Designing a nanobody against SepF

The starting design is a 122-residue nanobody that sits across a helix and a neighbouring strand of its target, the cell division protein SepF from Mycoplasmatota. All structures and binding outcomes here are computed rather than measured.

Target sequence: MFGKKRKETKPKTLLTSFDLMQTKTVLSSDELLDLCDVILGGRALLANFERIPVAEANRMLAFLSGAVYALNGQVHQTGPHTFLFAGEKEYLDGTLKQYIEDVK

Starting nanobody: QVQLQESGGGLVQAGGSLRLSCAASGTFLIFFSAGWYRQAPGKERELVASIPSDGSTNYADSVKGRFTISRDNAKNTVYLQMNSLKPEDTAVYYCAVGGGSLRGRGEEPQYWGQGTQVTVSS

Backbone model:
């Protein structure tokens, strides 16, 4: 039986792309491949780079955007130093799109 | 806070050159579309040049072949190289950026600089 959405409670067996989204404050460029693995593993990544110097952050962002491009995904800047990365499949249930609209 | 700071304006003789810079702080430019606008006294602000995040460039007809827009995302900076300057180029030049997505297009400016004066004497 499908769980009902009561008082904003979701069924435990139904997880959206937003529910599965990993949020990360990036502390070092050494995290790059681990961040990339999140995206390749089929989870949305919401990452903040405010602690990373500009040149280093640009290299990391370019690398991650290449991985997203290969998955036909999208990258959205959701704040001054914050970016949402996800592959095409992660956008299908509409919850990431709704989140992007909500943070505008 | 996100800020854009223009520099490189000044007084120059007709036929001369200037290079304008727009340094961003409080954000990263990599996914923004950037543009230079100008406003002469008594005139509307007009787009001079634009460079979307994909690096393609667009120019107003009045500056084609004389002005070059470029960007260096690693330095969070947008440039306007202005060659063969004419008195008609005299204006306050503004940097502006908008967008913020990998596949974004045609974004309206979201942040503006304070402007830098360019004066071209005959």
């Amino acid at each position: 039986m499908f769980g009902k959405k009561r008082k904003e409670t979701k069924p435990k067996t139904l997880l959206t792309s937003f529910d599965l989204m990993q949020t990360k404050t990036v502390l070092s460029s050494d995290e790059l491949l681990d961040l990339c693995d999140v995206i390749l593993g089929g989870r949305a990544l919401l990452a903040n780079f405010e602690r990373i110097p500009v040149a280093e952050a640009n290299r990391m962002l370019a690398f991650l955007s290449g991985a997203v491009y290969a998955l036909n995904g999208q990258v959205h800047q959701t704040g001054p130093h914050t970016f949402l990365f996800a592959g095409e499949k992660e956008y299908l249930d509409g919850t990431l799109k709704q989140y992007i609209e909500d943070v505008k | 806070q996100v800020q854009l700071q223009e520099s490189g304006g000044g007084l120059v003789q007709a036929g001369g050159s200037l290079r304008l810079s727009c340094a961003a702080s409080g954000t990263f430019l990599i996914f923004f579309s950037a543009g230079w606008y100008r406003q002469a006294p008594g005139k509307e602000r007009e787009l001079v040049a634009s460079i979307p995040s994909d690096g393609s460039t667009n120019y107003a007809d009045s500056v084609k072949g004389r002005f070059t827009i470029s960007r260096d995302n690693a330095k969070n900076t947008v440039y306007l190289q202005m060659n063969s300057l004419k008195p008609e180029d005299t204006a306050v030049y503004y940097c502006a950026v908008g967008g913020g997505s990998l596949r974004g297009r045609g974004e309206e400016p979201q942040y503006w600089g304070q402007g830098t004066q360019v004066t071209v004497s005959s």

Numbering is sequential along each chain, with no antibody scheme. In the binder's CDR1 loop, F28, I30 and F31 cover a largely nonpolar patch around target L61 and F83, while binder T27 hydrogen bonds to target Q77. In CDR3, G100 and L102 pair backbone to backbone with target strand residues Q77 and V75. Each candidate adds mutations to the best binder so far, called the working design, and is compared with it.

Q: Do S33→T and S101→G together tend to improve or spoil predicted binding?

A: They spoil it badly. Binder S33 has no steady target contact, while S101 rests against target H76. The candidate cannot be placed reliably, and these modest contacts do not explain so large a drop. The starting design stays.

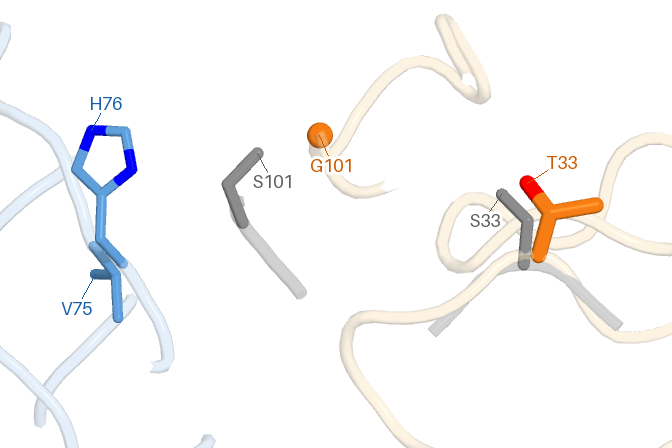
S101→G and S33→T are laid onto the earlier pose near target V75 and H76, with old side chains gray, new ones orange and target residues blue. Here and below, any dashes link polar atoms that lie close in one sampled model; only those that persist from model to model count as bonds in the text.

Q: Any predicted binding penalty from T27→R with L102→G?

A: Yes, a large one, and no dependable pose emerges. Arginine may be too long to reproduce threonine's hydrogen bonds to target Q77 and the P80 backbone. Glycine may loosen the stretch that pairs with target V75. Neither mutation is kept.

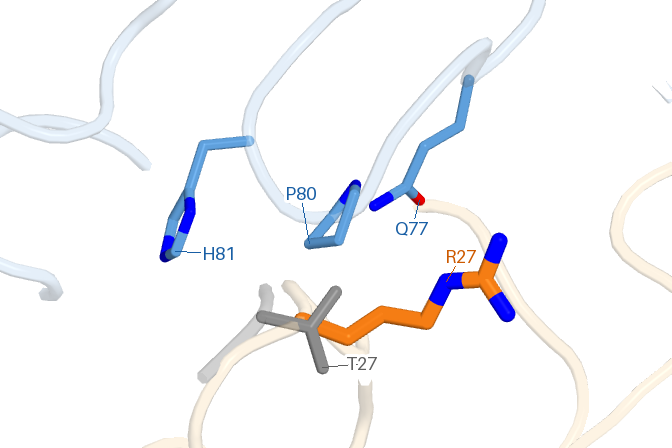
T27→R is overlaid on the earlier pose beside target Q77, P80 and H81.

Q: Does G26→P with G100→S favour or disfavour modelled binding?

A: It strongly disfavours it, leaving the placement uncertain. Binder G26 only grazes target P80 and H81, whereas G100 bonds to the backbone of target Q77. Glycine permits backbone shapes that other residues resist, so either replacement could distort its loop. Both glycines stay.

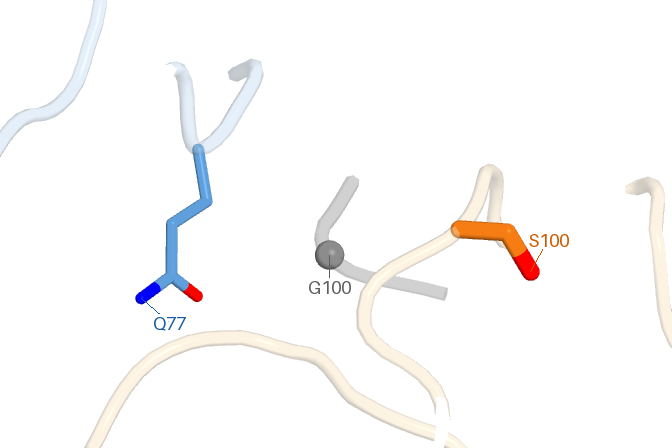
G100→S is laid onto the earlier pose next to target Q77.

Q: True or false: with G100→A and R103→K, the binder is predicted to bind less well than the working design.

A: True, far less well, and the candidate is dropped without a reliable pose. Binder R103 lightly brushes target Y69, N72 and G73, and lysine preserves its charge. Even alanine's methyl group may therefore be the trouble, crowding the pairing with target Q77, though neither mutation is tested alone.

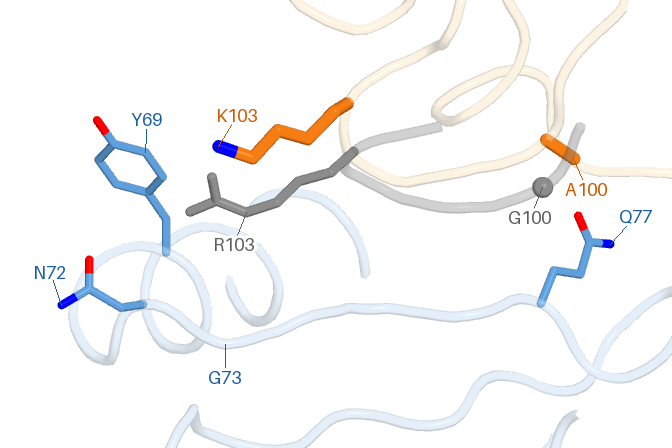
G100→A and R103→K appear with target Y69, N72, G73 and Q77.

Q: In your view, would T27→H and I30→T make the binder stick better in the predictions?

A: No, expected binding is much worse, with no convincing pose. Histidine may not fit threonine's place by target Q77 and P80. Binder I30 lies against target L61 and A62, a nonpolar surface probably less suited to a small, polar threonine. The pair is discarded.

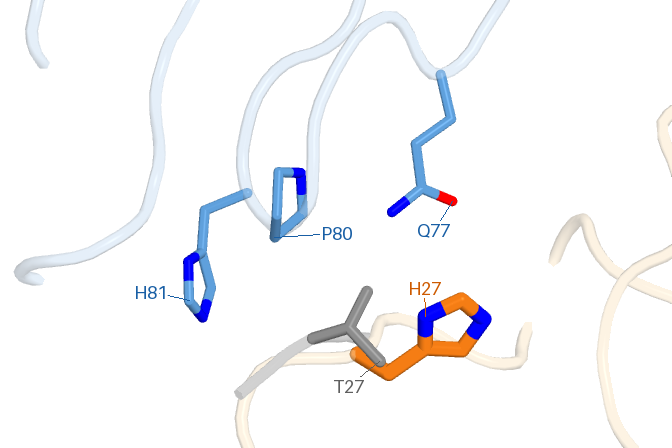
T27→H is superimposed on the earlier pose with target Q77, P80 and H81.

Q: Could you say whether G100→Q and R103→H tend to improve or spoil computed binding?

A: They spoil it severely, and the pose is unresolved. Glutamine adds bulk where the binder's backbone meets target Q77, and histidine lacks arginine's reach toward target Y69. Either could contribute, and neither is retained.

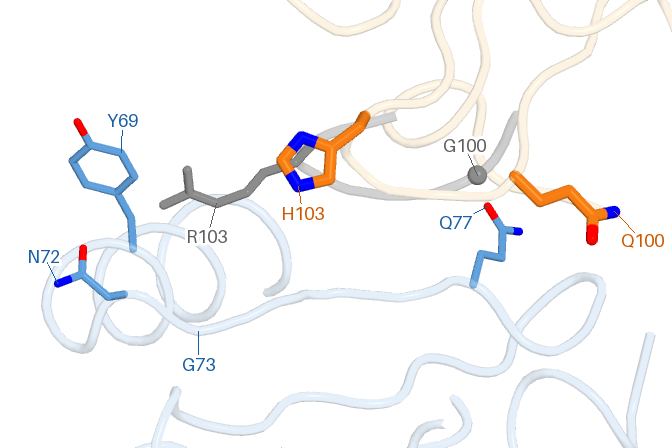
G100→Q and R103→H are overlaid on the earlier pose near target Y69, N72, G73 and Q77.

Q: Is any binding penalty expected from F31→L with F32→S?

A: None; it is a predicted bonus, and this becomes the working design. Binder L31 keeps phenylalanine's contacts with target V75 and F83 but gives up S65. Binder S32 only skims target Q77, against which the former ring lay.

Elsewhere, the binder's G100 backbone gains further hydrogen bonding to target Q77, binder I30 trades target A62 for N58, and binder N76 leaves target V54. Smaller side chains may let the loops settle better, but the credit belongs to the pair.

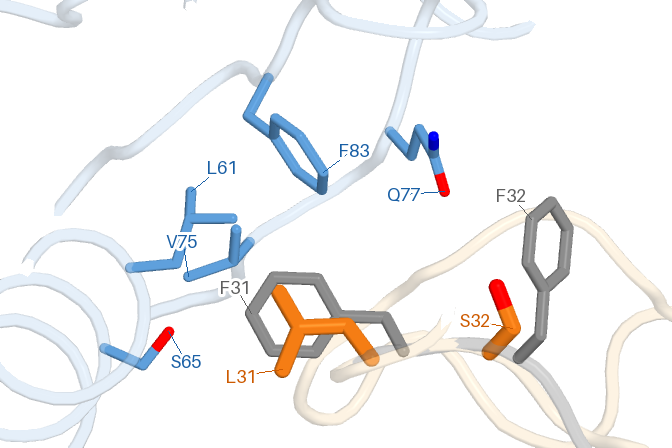
F31→L and F32→S are shown with target L61, S65, V75, Q77 and F83.

Q: Comment on whether G100→I with R103→G favours or disfavours predicted binding.

A: It disfavours it heavily, with no trustworthy placement, and is set aside. Branched isoleucine could obstruct the backbone bonds to target Q77. Binder R103 now lies against target Y69 and N72 and hydrogen bonds to the backbones of Y69 and G73, a reach that glycine cannot match.

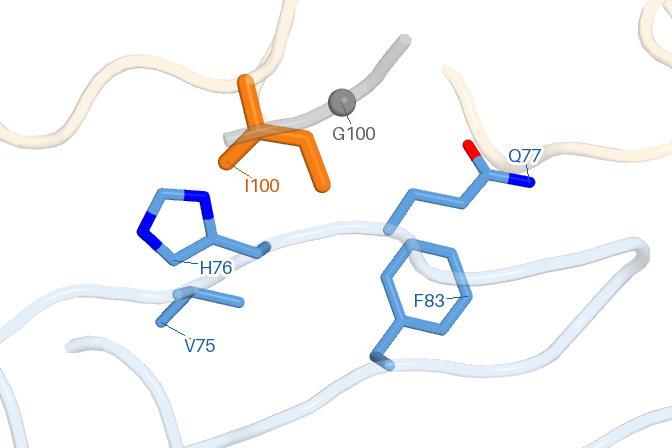
G100→I appears beside target V75, H76, Q77 and F83.

Q: True or false: with S32→Y and G99→S, modelled binding falls short of the working design's.

A: True, by a wide margin, so neither is adopted. Both original residues merely brush target Q77, and the new pose is uncertain, so contacts explain little. Restoring a ring at position 32 or stiffening CDR3 might hinder the fit.

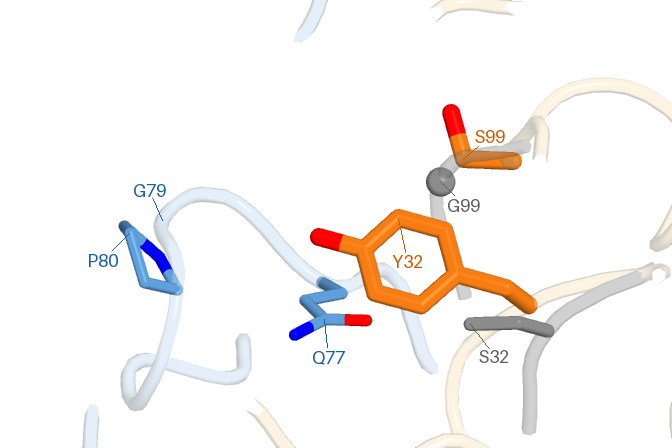
S32→Y and G99→S are laid onto the earlier pose by target Q77, G79 and P80.

Q: Would you expect F28→L and L31→M to make the binder stick better?

A: No, predicted binding is far worse, and no clear pose forms. Binder F28 nestles among target F49, V54, A57, L61, H81 and F83, a pocket that leucine may underfill. Flexible methionine could also sit less snugly on target V75 and F83. The working design stands.

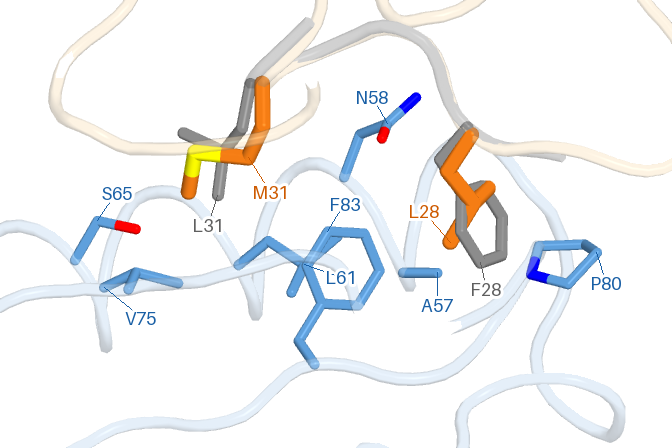
F28→L and L31→M are shown among target A57, N58, L61, S65, V75, P80 and F83.

Q: Do T27→V and S101→G tend to improve or spoil binding in the model?

A: They spoil it greatly and are dropped, with no reliable pose to inspect. Valine has threonine's shape but lacks its hydroxyl, so lost hydrogen bonding to target Q77 and P80 is a plausible cause. The simultaneous removal of serine beside target H76 prevents a firm conclusion.

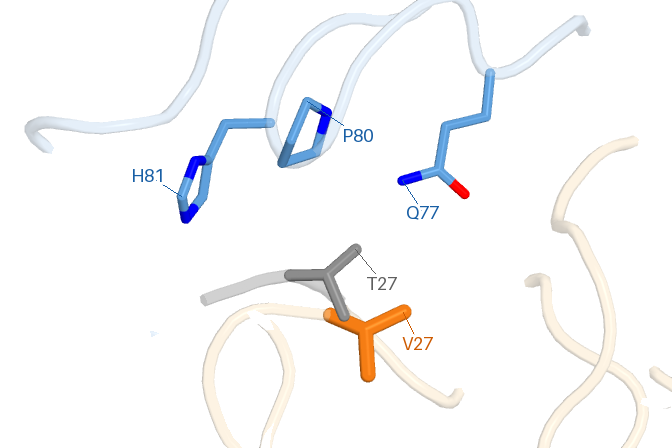
T27→V appears with target Q77, P80 and H81.

Q: Any computed binding penalty from T27→I and S101→R?

A: Yes, a steep one, and the placement is doubtful. Isoleucine also removes the hydroxyl near target Q77, while arginine puts a long, charged chain where little serine meets target H76. Either may be a poor fit, and neither goes forward.

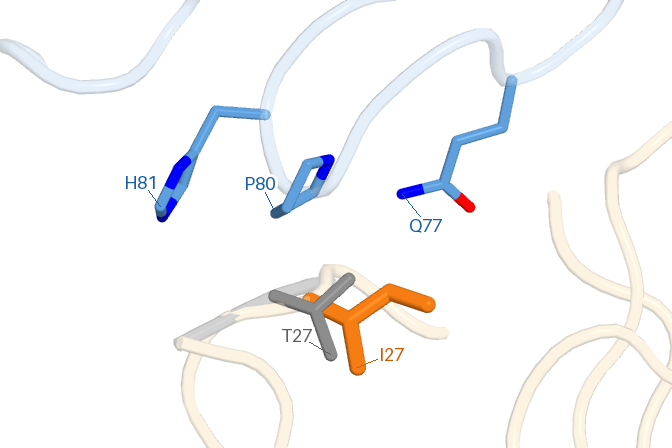
T27→I is drawn beside target Q77, P80 and H81.

Q: Does G100→S with S101→T favour or disfavour expected binding?

A: It sharply disfavours it, yields no settled pose, and is not kept. These neighbours run along target Q77 and H76, and both become larger. As with the earlier replacements of binder G100, disturbed backbone pairing is a reasonable inference.

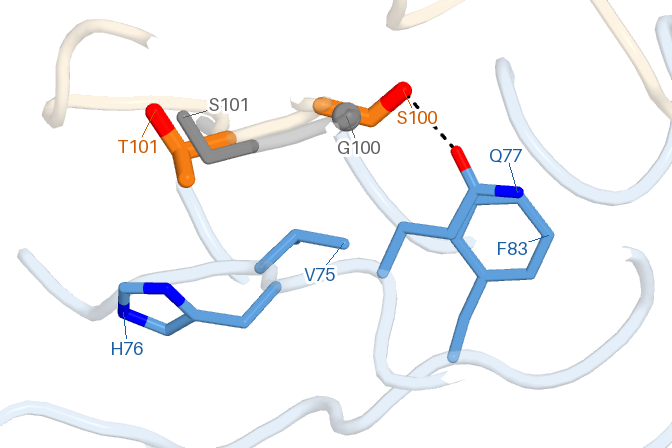
G100→S and S101→T are shown with target V75, H76, Q77 and F83.

Q: True or false: with T27→W and F28→Q, the binder is no longer predicted to match the working design.

A: True, modelled binding is much weaker, and the pose is undetermined. Tryptophan probably overfills the space by target Q77 and P80, while glutamine offers a polar amide to the greasy pocket around target L61 and F83. Both are rejected.

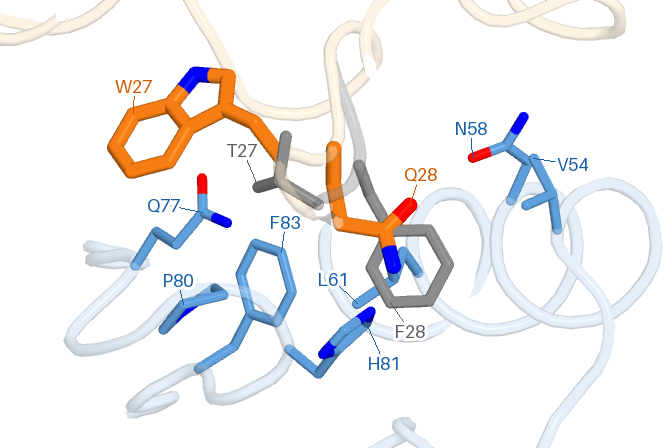
F28→Q and T27→W are overlaid on the earlier pose among target V54, N58, L61, Q77, P80, H81 and F83.

Q: What is your view: do S33→T and S101→G make the current working design stick better?

A: Yes, predicted binding improves, and both are carried forward. Binder T33, like serine, has no steady target contact. Binder G101 gives up packing against target H76 and only grazes that strand, while binder L31 loses target V75. These contacts do not explain the gain. The same pair fares far worse on the starting design, so its effect appears to depend on the changes at binder positions 31 and 32.

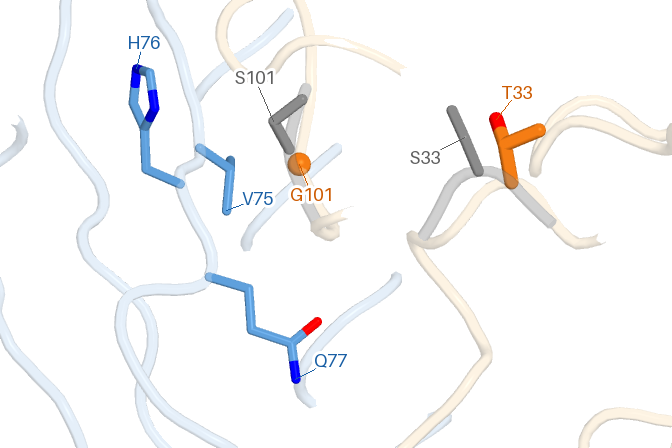
S101→G and S33→T appear with target V75, H76 and Q77.

Q: Could you say whether I30→M and R105→E tend to improve or spoil predicted binding?

A: They improve it greatly, and both are kept. Binder M30 retains isoleucine's packing against target N58 and L61, reaches A62 as well, and bonds through its backbone to N58. Its longer, unbranched chain may follow the helix better. Binder L31 also gains target L61 and S65, and the binder's G26 backbone bonds to target H81.

Binder R105 rests on target H76 and bonds to the Q77 backbone, whereas E105 scarcely reaches target V75. The new contacts cluster in CDR1, but the charge reversal may matter too.

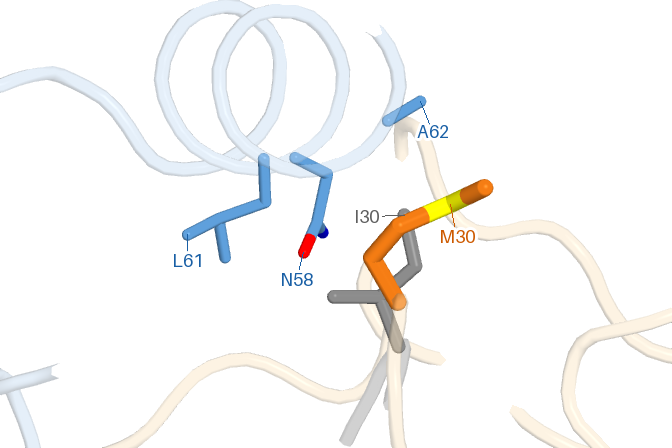
I30→M is shown against target N58, L61 and A62.

This candidate is the best overall, predicted to bind far better than the start and with a confidently modelled interface. It carries I30→M, F31→L, F32→S, S33→T, S101→G and R105→E.

Final nanobody: QVQLQESGGGLVQAGGSLRLSCAASGTFLMLSTAGWYRQAPGKERELVASIPSDGSTNYADSVKGRFTISRDNAKNTVYLQMNSLKPEDTAVYYCAVGGGGLRGEGEEPQYWGQGTQVTVSS

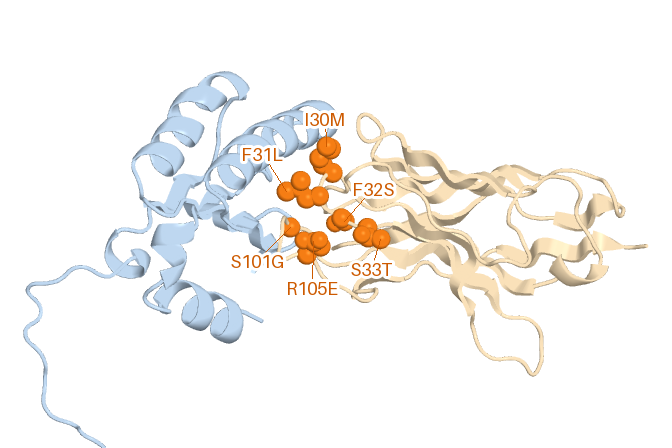
The whole final complex shows the target in pale blue and the binder in pale orange, with side chains that differ from the start as orange spheres.

Against SepF, the predictions favour nonpolar CDR1 side chains over the patch around target L61 and F83: an aromatic ring at binder position 28, methionine at 30 and leucine at 31, with a small residue at 32. Beside them, binder T27 supplies a compact hydrogen-bonding group for target Q77 and P80. The binder's framework residues N73 and N76 add hydrogen bonds to target N58.

In CDR3, the predictions favour backbone pairing with the target strand. Binder position 100 is best left as glycine against target Q77. Binder L102 bonds to target V75 and lays its nonpolar side chain on target S65, V68 and Y69, while the long binder R103 reaches target Y69, N72, Q74 and the G73 backbone.

The predictions argue against adding a side chain at binder position 100, replacing T27 with bulky or nonpolar residues, and putting smaller or polar residues at 28 and 30. Every mutation here comes with a partner, so each preference is an inference, and it may shift as the surrounding loops change.